Designing a minibinder against a DUF7793 protein

The target was a DUF7793 domain-containing protein, or possibly one domain of it, from a Sphingobacteriaceae bacterium.

Target sequence: MTQNNITETRTASIHIDKNDIVIITMKNCGKVDEYDVLDFNLVLRHLTGGKPVLKLFDGRANWSMDRKAKERAKLENSAHHTLARAVVVSNFIKAALFKYLHELGKKGFPQEFFTDKDEAYKWLLSLKEKPKG

The starting design was a helical minibinder of 71 residues: METRKERKERREREAREVRERVKKARKHRKNGDIEEAKRIFLKAYDDIDDSEEALQILAKYAIEVLEEEQQ

Predicted starting complex, target first:
Amino acid sequence: MTQNNITETRTASIHIDKNDIVIITMKNCGKVDEYDVLDFNLVLRHLTGGKPVLKLFDGRANWSMDRKAKERAKLENSAHHTLARAVVVSNFIKAALFKYLHELGKKGFPQEFFTDKDEAYKWLLSLKEKPKG
Amino acid sequence: METRKERKERREREAREVRERVKKARKHRKNGDIEEAKRIFLKAYDDIDDSEEALQILAKYAIEVLEEEQQ
Repeated sequence: MTQNNITETRTASIHIDKNDIVIITMKNCGKVDEYDVLDFNLVLRHLTGGKPVLKLFDGRANWSMDRKAKERAKLENSAHHTLARAVVVSNFIKAALFKYLHELGKKGFPQEFFTDKDEAYKWLLSLKEKPKG
Repeated sequence: METRKERKERREREAREVRERVKKARKHRKNGDIEEAKRIFLKAYDDIDDSEEALQILAKYAIEVLEEEQQ
């Protein structure tokens, strides 16, 4: 995995860093449709080779998903190989919404919410260095 | 193409619908129908297009539920 090769889609900048953490930064793109989700996940599959990865999702920008995008994202979340995901949000009220949605979606991976990107990254690094014997 | 007035009216409708759905979900939880309350919540979220007010109403309900689960 090469560092500093940033792939741009209409909705996000995506790359894998030196610690094999996938960094996803949402753009101020307005409404995300189902084709944007497909493009996004095609890039992820290309970058990761389909292997389980740690993800940092910076979702603080101004964006939303329409119904078909939400449906596609649910399918991709359940099918993708995610070891853990740190989600950076603009406020804790929205964090609660997404926390409860994650619980109801029968998640198969740890997910945590942060308002500080550096804290999110540190949390992911702590997981990469596990297990402690 | 949706006009500015039509967008405002749609967003207001989304907020009203979410308020009604949250009321129903809360009633179902009070009556022990936990799975129905979860189904209503998921459907409400899926039906919101871009109403920030609707999302906040649903998020505050999520806080209410999460706090109850910790008791």

The target's site included a largely hydrophobic helical stretch, with I93, A96, L97, F98, Y100, L101 and L104, and charged residues such as K31, R67, K70, K94 and E103. The binder faced it mainly with its second and third helices and the loop between them. All structures and binding effects described here came from computational prediction, not from experiments. Each candidate was made from the best design so far and compared with it, and every substitution was in the binder.

The first candidate carried F41I/I63S. On the binder's second helix, F41 lay against target L97, Y100, L101 and L104, while I63 on the third met I93 and A96. The pair was predicted to weaken binding and was dropped. I41 reached only Y100, and S63 merely grazed A96. The smaller side chains probably left hydrophobic surface uncovered.

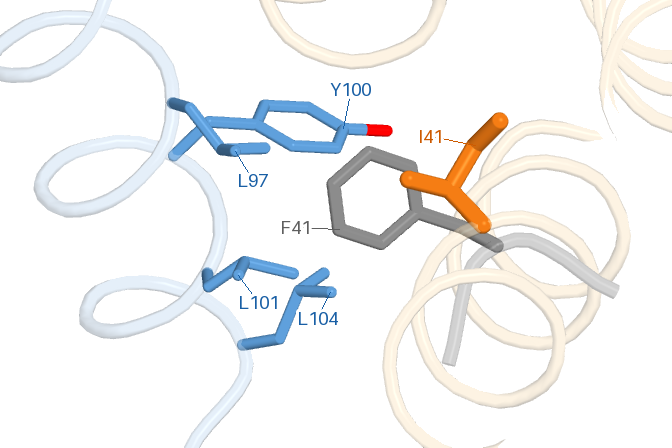
F41I beside target L97, Y100, L101 and L104, with the old side chain gray, the new one orange and target residues blue. These views use one predicted model apiece and draw its polar contacts as dashes; some don't hold up in repeat predictions, and the text doesn't count them.

Next came K43E/D46L, on the second helix. K43 sat near the like charge of target R67, and D46 formed a salt bridge with K74. The predicted effect was positive, and this became the best design so far. E43 now formed a salt bridge with R67, and L46 rested against R67 and K70. Repulsion had likely become attraction, while leucine could suit the long hydrocarbon stems of arginine and lysine.

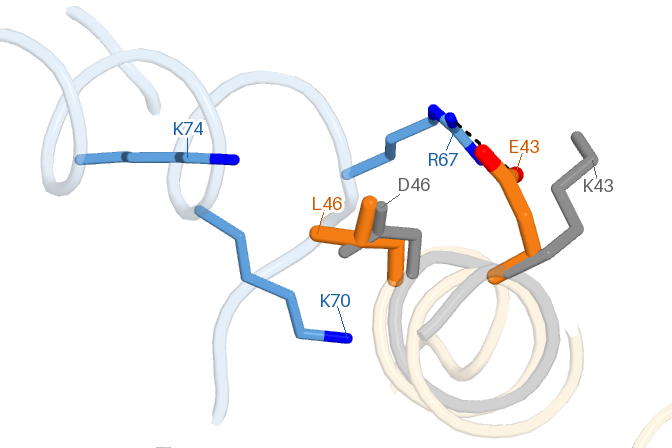
D46L and K43E with target R67, K70 and K74.

E52D/L58D altered the third helix, where E52 paired with target K94 and L58 touched L97. It was predicted to impair binding severely and was discarded. The binder could no longer be placed reliably. A charge beside L97 may have been costly, and the shorter D52 may have fallen short of K94.

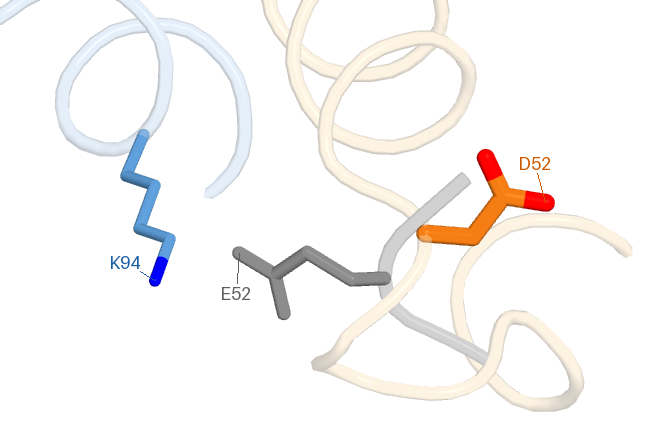
E52D near target K94, overlaid on the earlier design's pose.

L46D/D50N changed L46, which leaned on target R67 and K70, and loop residue D50, which skimmed K31 and S64. The predicted effect was negative, so neither was kept. D46 regained its bridge to K74, and N50 brushed S64 and M65, but binder E43 and D49 lost their bridges to R67 and K31. Those losses may have outweighed the gain.

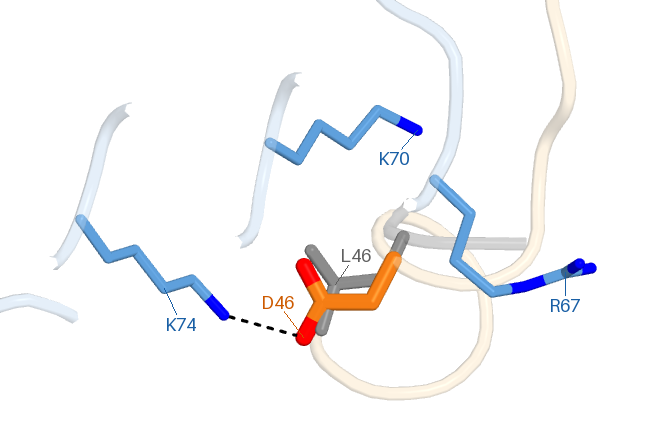
L46D with target R67, K70 and K74.

In Y45V/E52R, the original Y45 contacted target K70, F98 and L101 and hydrogen-bonded to K70 through backbone, while E52 paired with K94. This candidate was predicted to weaken binding greatly and was set aside. V45 preserved the hydrogen bond but nestled only against L101, and R52 found no stable partner. Lost aromatic coverage and a positive charge near K94 were both plausible causes.

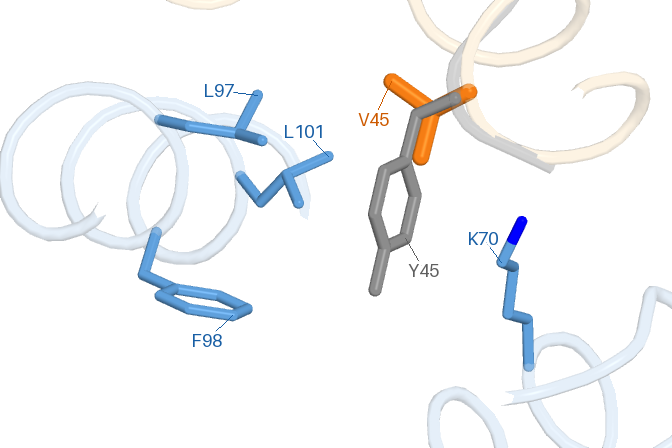
Y45V with target K70, L97, F98 and L101.

F41Y/Y45F added a hydroxyl to the ring facing target L97, Y100, L101 and L104 and removed one from the ring facing K70, F98 and L101. The predicted effect was strongly negative, and the pair was dropped. No dependable binding arrangement emerged. A hydroxyl at 41 may fit poorly among hydrophobic neighbors, or the one at 45 may matter.

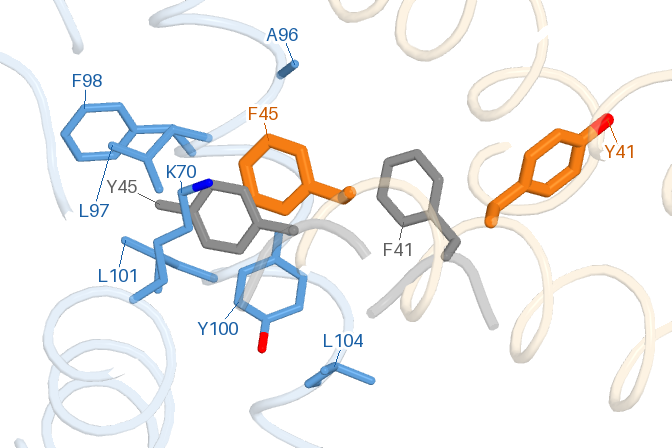
Y45F and F41Y with target K70, A96, L97, F98, Y100, L101 and L104.

A62E/V65S replaced small third-helix residues that both lay against target Y100. Binding was predicted to be greatly impaired, and the best design so far stayed unchanged. The modelled placement became uncertain, perhaps because the ring of Y100 preferred compact, nonpolar neighbors.

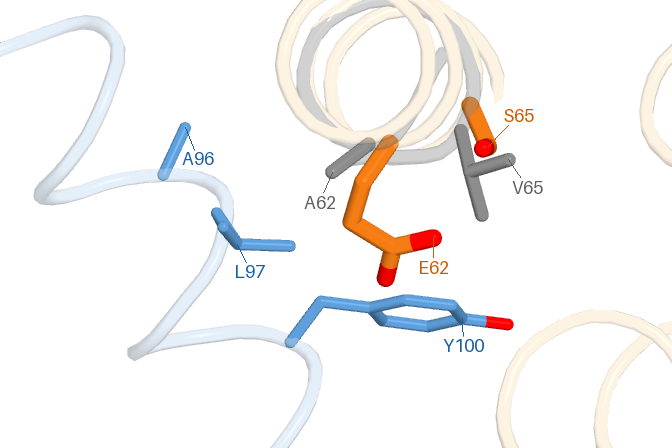
A62E and V65S near target A96, L97 and Y100, overlaid on the earlier design's pose.

A59Y/L66V also lay on the third helix, with A59 touching target I93 and L66 touching A96 and Y100. This pair was predicted to weaken binding sharply and was rejected. The prediction yielded no trustworthy complex. Tyrosine may have been too large for position 59, though valine, a poorer helix former than leucine, could have contributed.

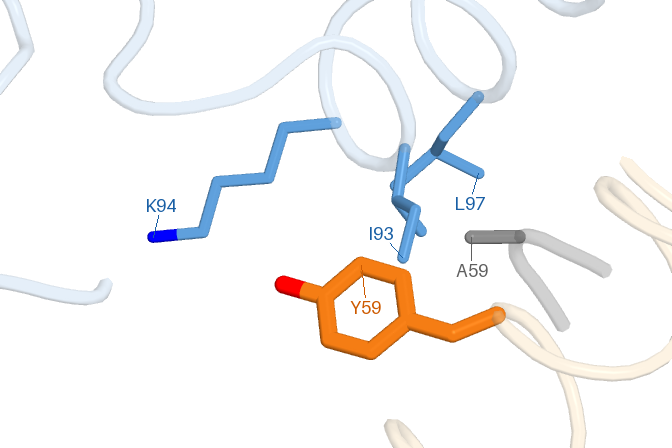
A59Y with target I93, K94 and L97.

L46D/I63L revisited L46, against target R67 and K70, and I63, against I93 and A96. Predicted binding was essentially unchanged, and the pair was not adopted. D46 again bridged to K74 as binder E43 lost R67, while L63 retained only A96. Binder L42 and Y45 regained L104 and L97, possibly compensating. Taken with L46D/D50N, this left the benefit of leucine at 46 uncertain.

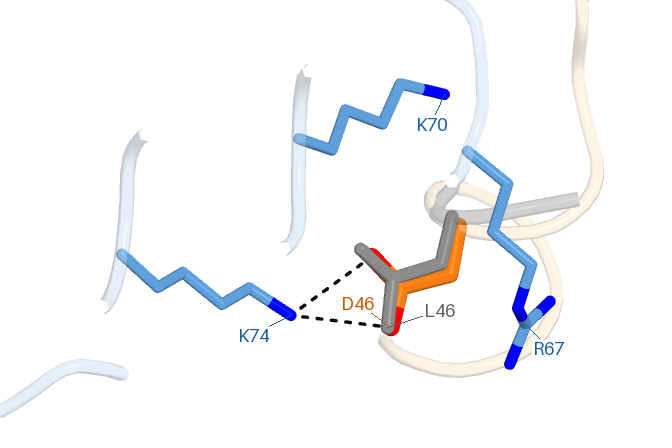
L46D beside target R67, K70 and K74.

E20K/Q56T changed first-helix E20, which had no lasting target contact, and third-helix Q56, which grazed target I93. The predicted effect was neutral, and neither was retained. Neither new residue engaged the target consistently, so little had changed at the interface.

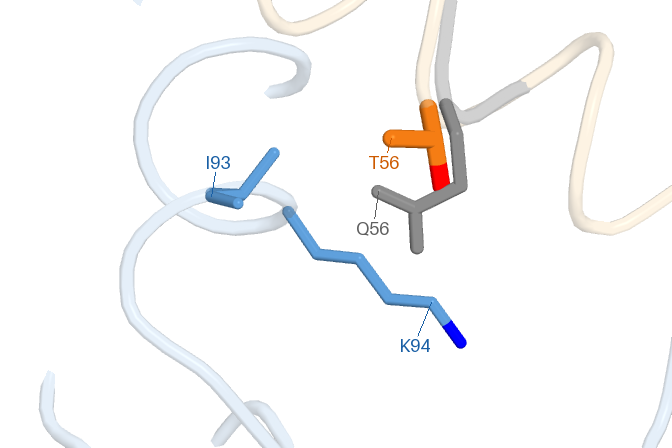
Q56T near target I93 and K94.

I48E/A59G involved loop residue I48, which made a backbone hydrogen bond with target K70, and A59, which touched I93. It was predicted to strengthen binding and became the best design so far. E48 kept the hydrogen bond and added a salt bridge to K70. G59 only skimmed I93, A96 and L97, while binder L55 took over L97 from L58 and I63 reached F92. The new charge pair probably helped, and glycine may have let the helix settle differently.

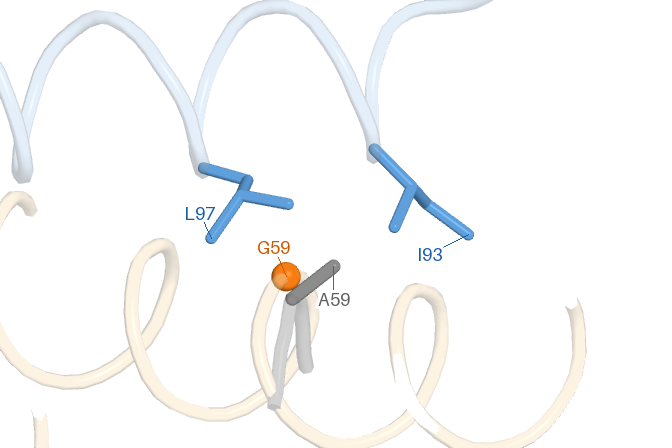
A59G with target I93 and L97.

L42V/L66K changed second-helix L42, in slight contact with target K74 and L101, and L66, which lay against A96, K99 and Y100. Binding was predicted to improve, and both substitutions were carried forward. V42 just brushed L104. K66 formed a salt bridge with E103, and binder E69 no longer sat near that like charge. Better charge matching at this edge was the likeliest explanation.

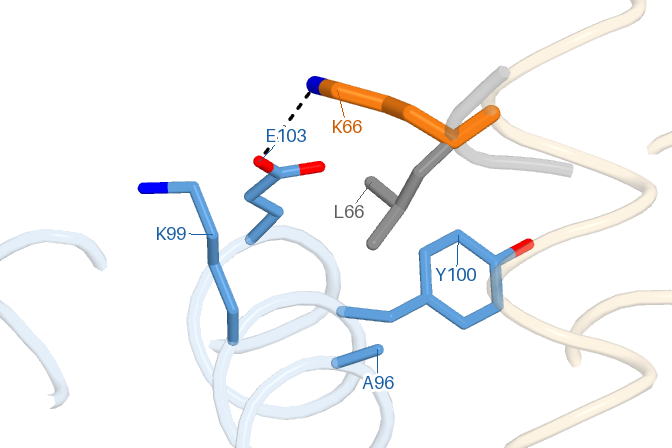
L66K with target A96, K99, Y100 and E103.

E48Q/A62L replaced E48, the salt-bridge partner of target K70, and A62, next to Y100. The predicted effect was strongly negative, so the pair was discarded. Q48 kept only the hydrogen bond, although binder D50 picked up a bridge to K70. L62 still met Y100, but binder K38 and F41 lost L104, and I63 lost A96. The bulkier leucine may have pried the surfaces apart, alongside any cost of neutralizing position 48.

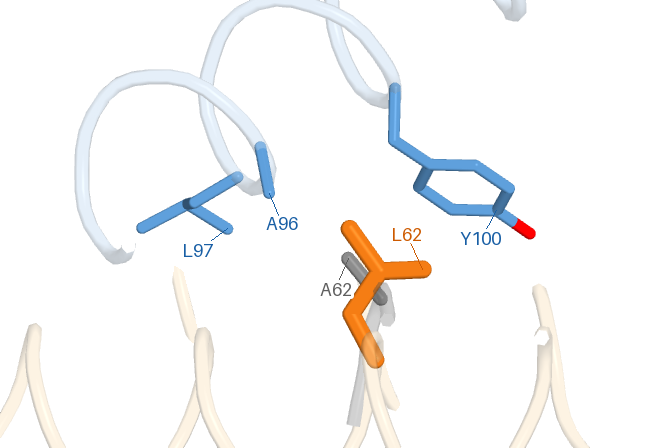
A62L with target A96, L97 and Y100.

In Q56I/L58F, the original Q56 by now rested on target I93, and L58 only grazed L97. The candidate was predicted to impair binding and was not kept. I56 held I93, F58 pressed against L97, and the binder's loop gained backbone hydrogen bonds. However, binder F41 lost L104, and E43 and L46 lost R67, suggesting that extra bulk had shifted the second helix.

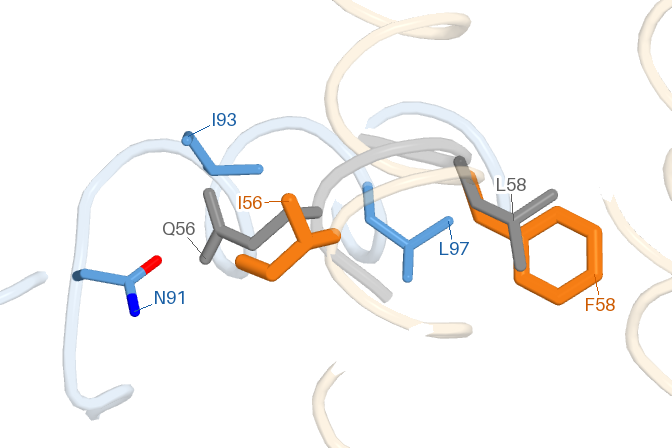
Q56I and L58F with target N91, I93 and L97.

Y45E/I63V removed the ring lying against target K70, F98 and L101 and shortened the residue touching A96. It was predicted to weaken binding drastically and was dropped. The binder's position became unreliable. An acid would probably be a poor replacement for a ring beside F98 and L101.

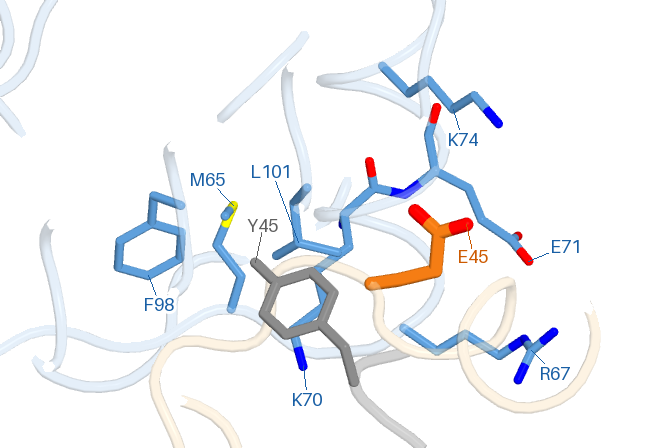
Y45E near target M65, R67, K70, E71, K74, F98 and L101, overlaid on the earlier design's pose.

E43S/G59A changed E43, paired with target R67, and G59, in light contact with I93, A96 and L97. The predicted effect was large and negative, and neither was retained. S43 had no stable contact, binder L46 lost R67, and A59 sat against I93 and L97. Since earlier designs had accommodated A59, losing the hold on R67 seemed the likelier cause, though the substitutions were not tested separately.

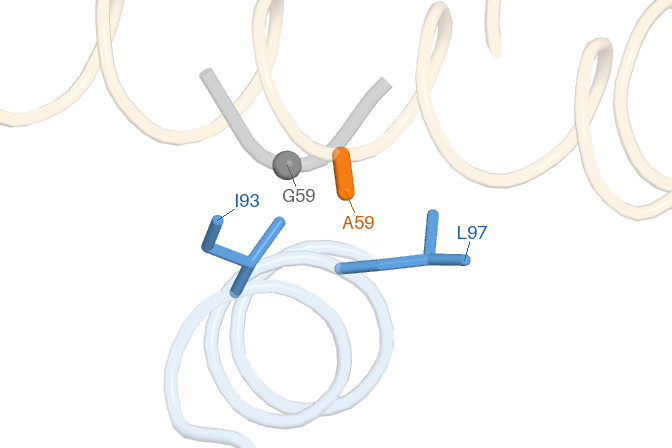
G59A beside target I93 and L97.

The best design overall carried L42V/K43E/D46L/I48E/A59G/L66K. It was predicted to bind far more strongly than the starting design, with a confidently modelled interface.

Final sequence: METRKERKERREREAREVRERVKKARKHRKNGDIEEAKRIFVEAYLDEDDSEEALQILGKYAIEVKEEEQQ

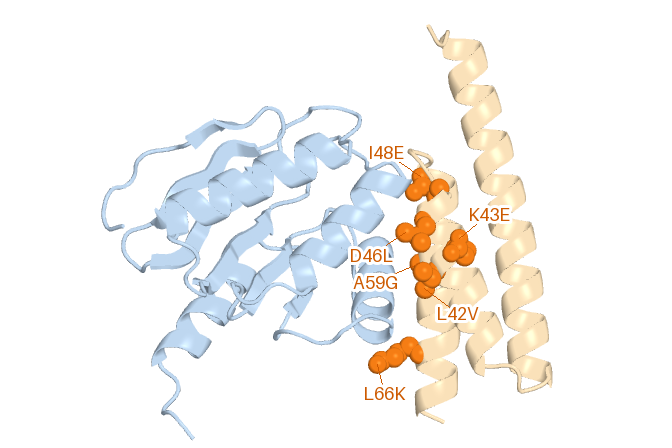
The final complex, with the target pale blue, the binder pale orange and side chains differing from the start as orange spheres.

The predictions favored an aromatic core, with binder F41 covering target L97, Y100, L101 and L104, and Y45 against K70, F98 and L101. On the third helix they favored a very small residue at 59, compact nonpolar residues at 62 and 65 beside Y100, and hydrophobic residues at 55 and 63 against L97 and A96. Around that core they favored complementary charges: binder E43 and D47 for target R67, E48 for K70, D49 for K31, E52 for K94 and K66 for E103.

They disfavored replacing either aromatic residue, adding bulk at 58, 59 or 62, putting acids against the hydrophobic surface, and giving up the glutamates at 43, 48 or 52. Because all substitutions came in pairs, these preferences for individual positions remained inferences.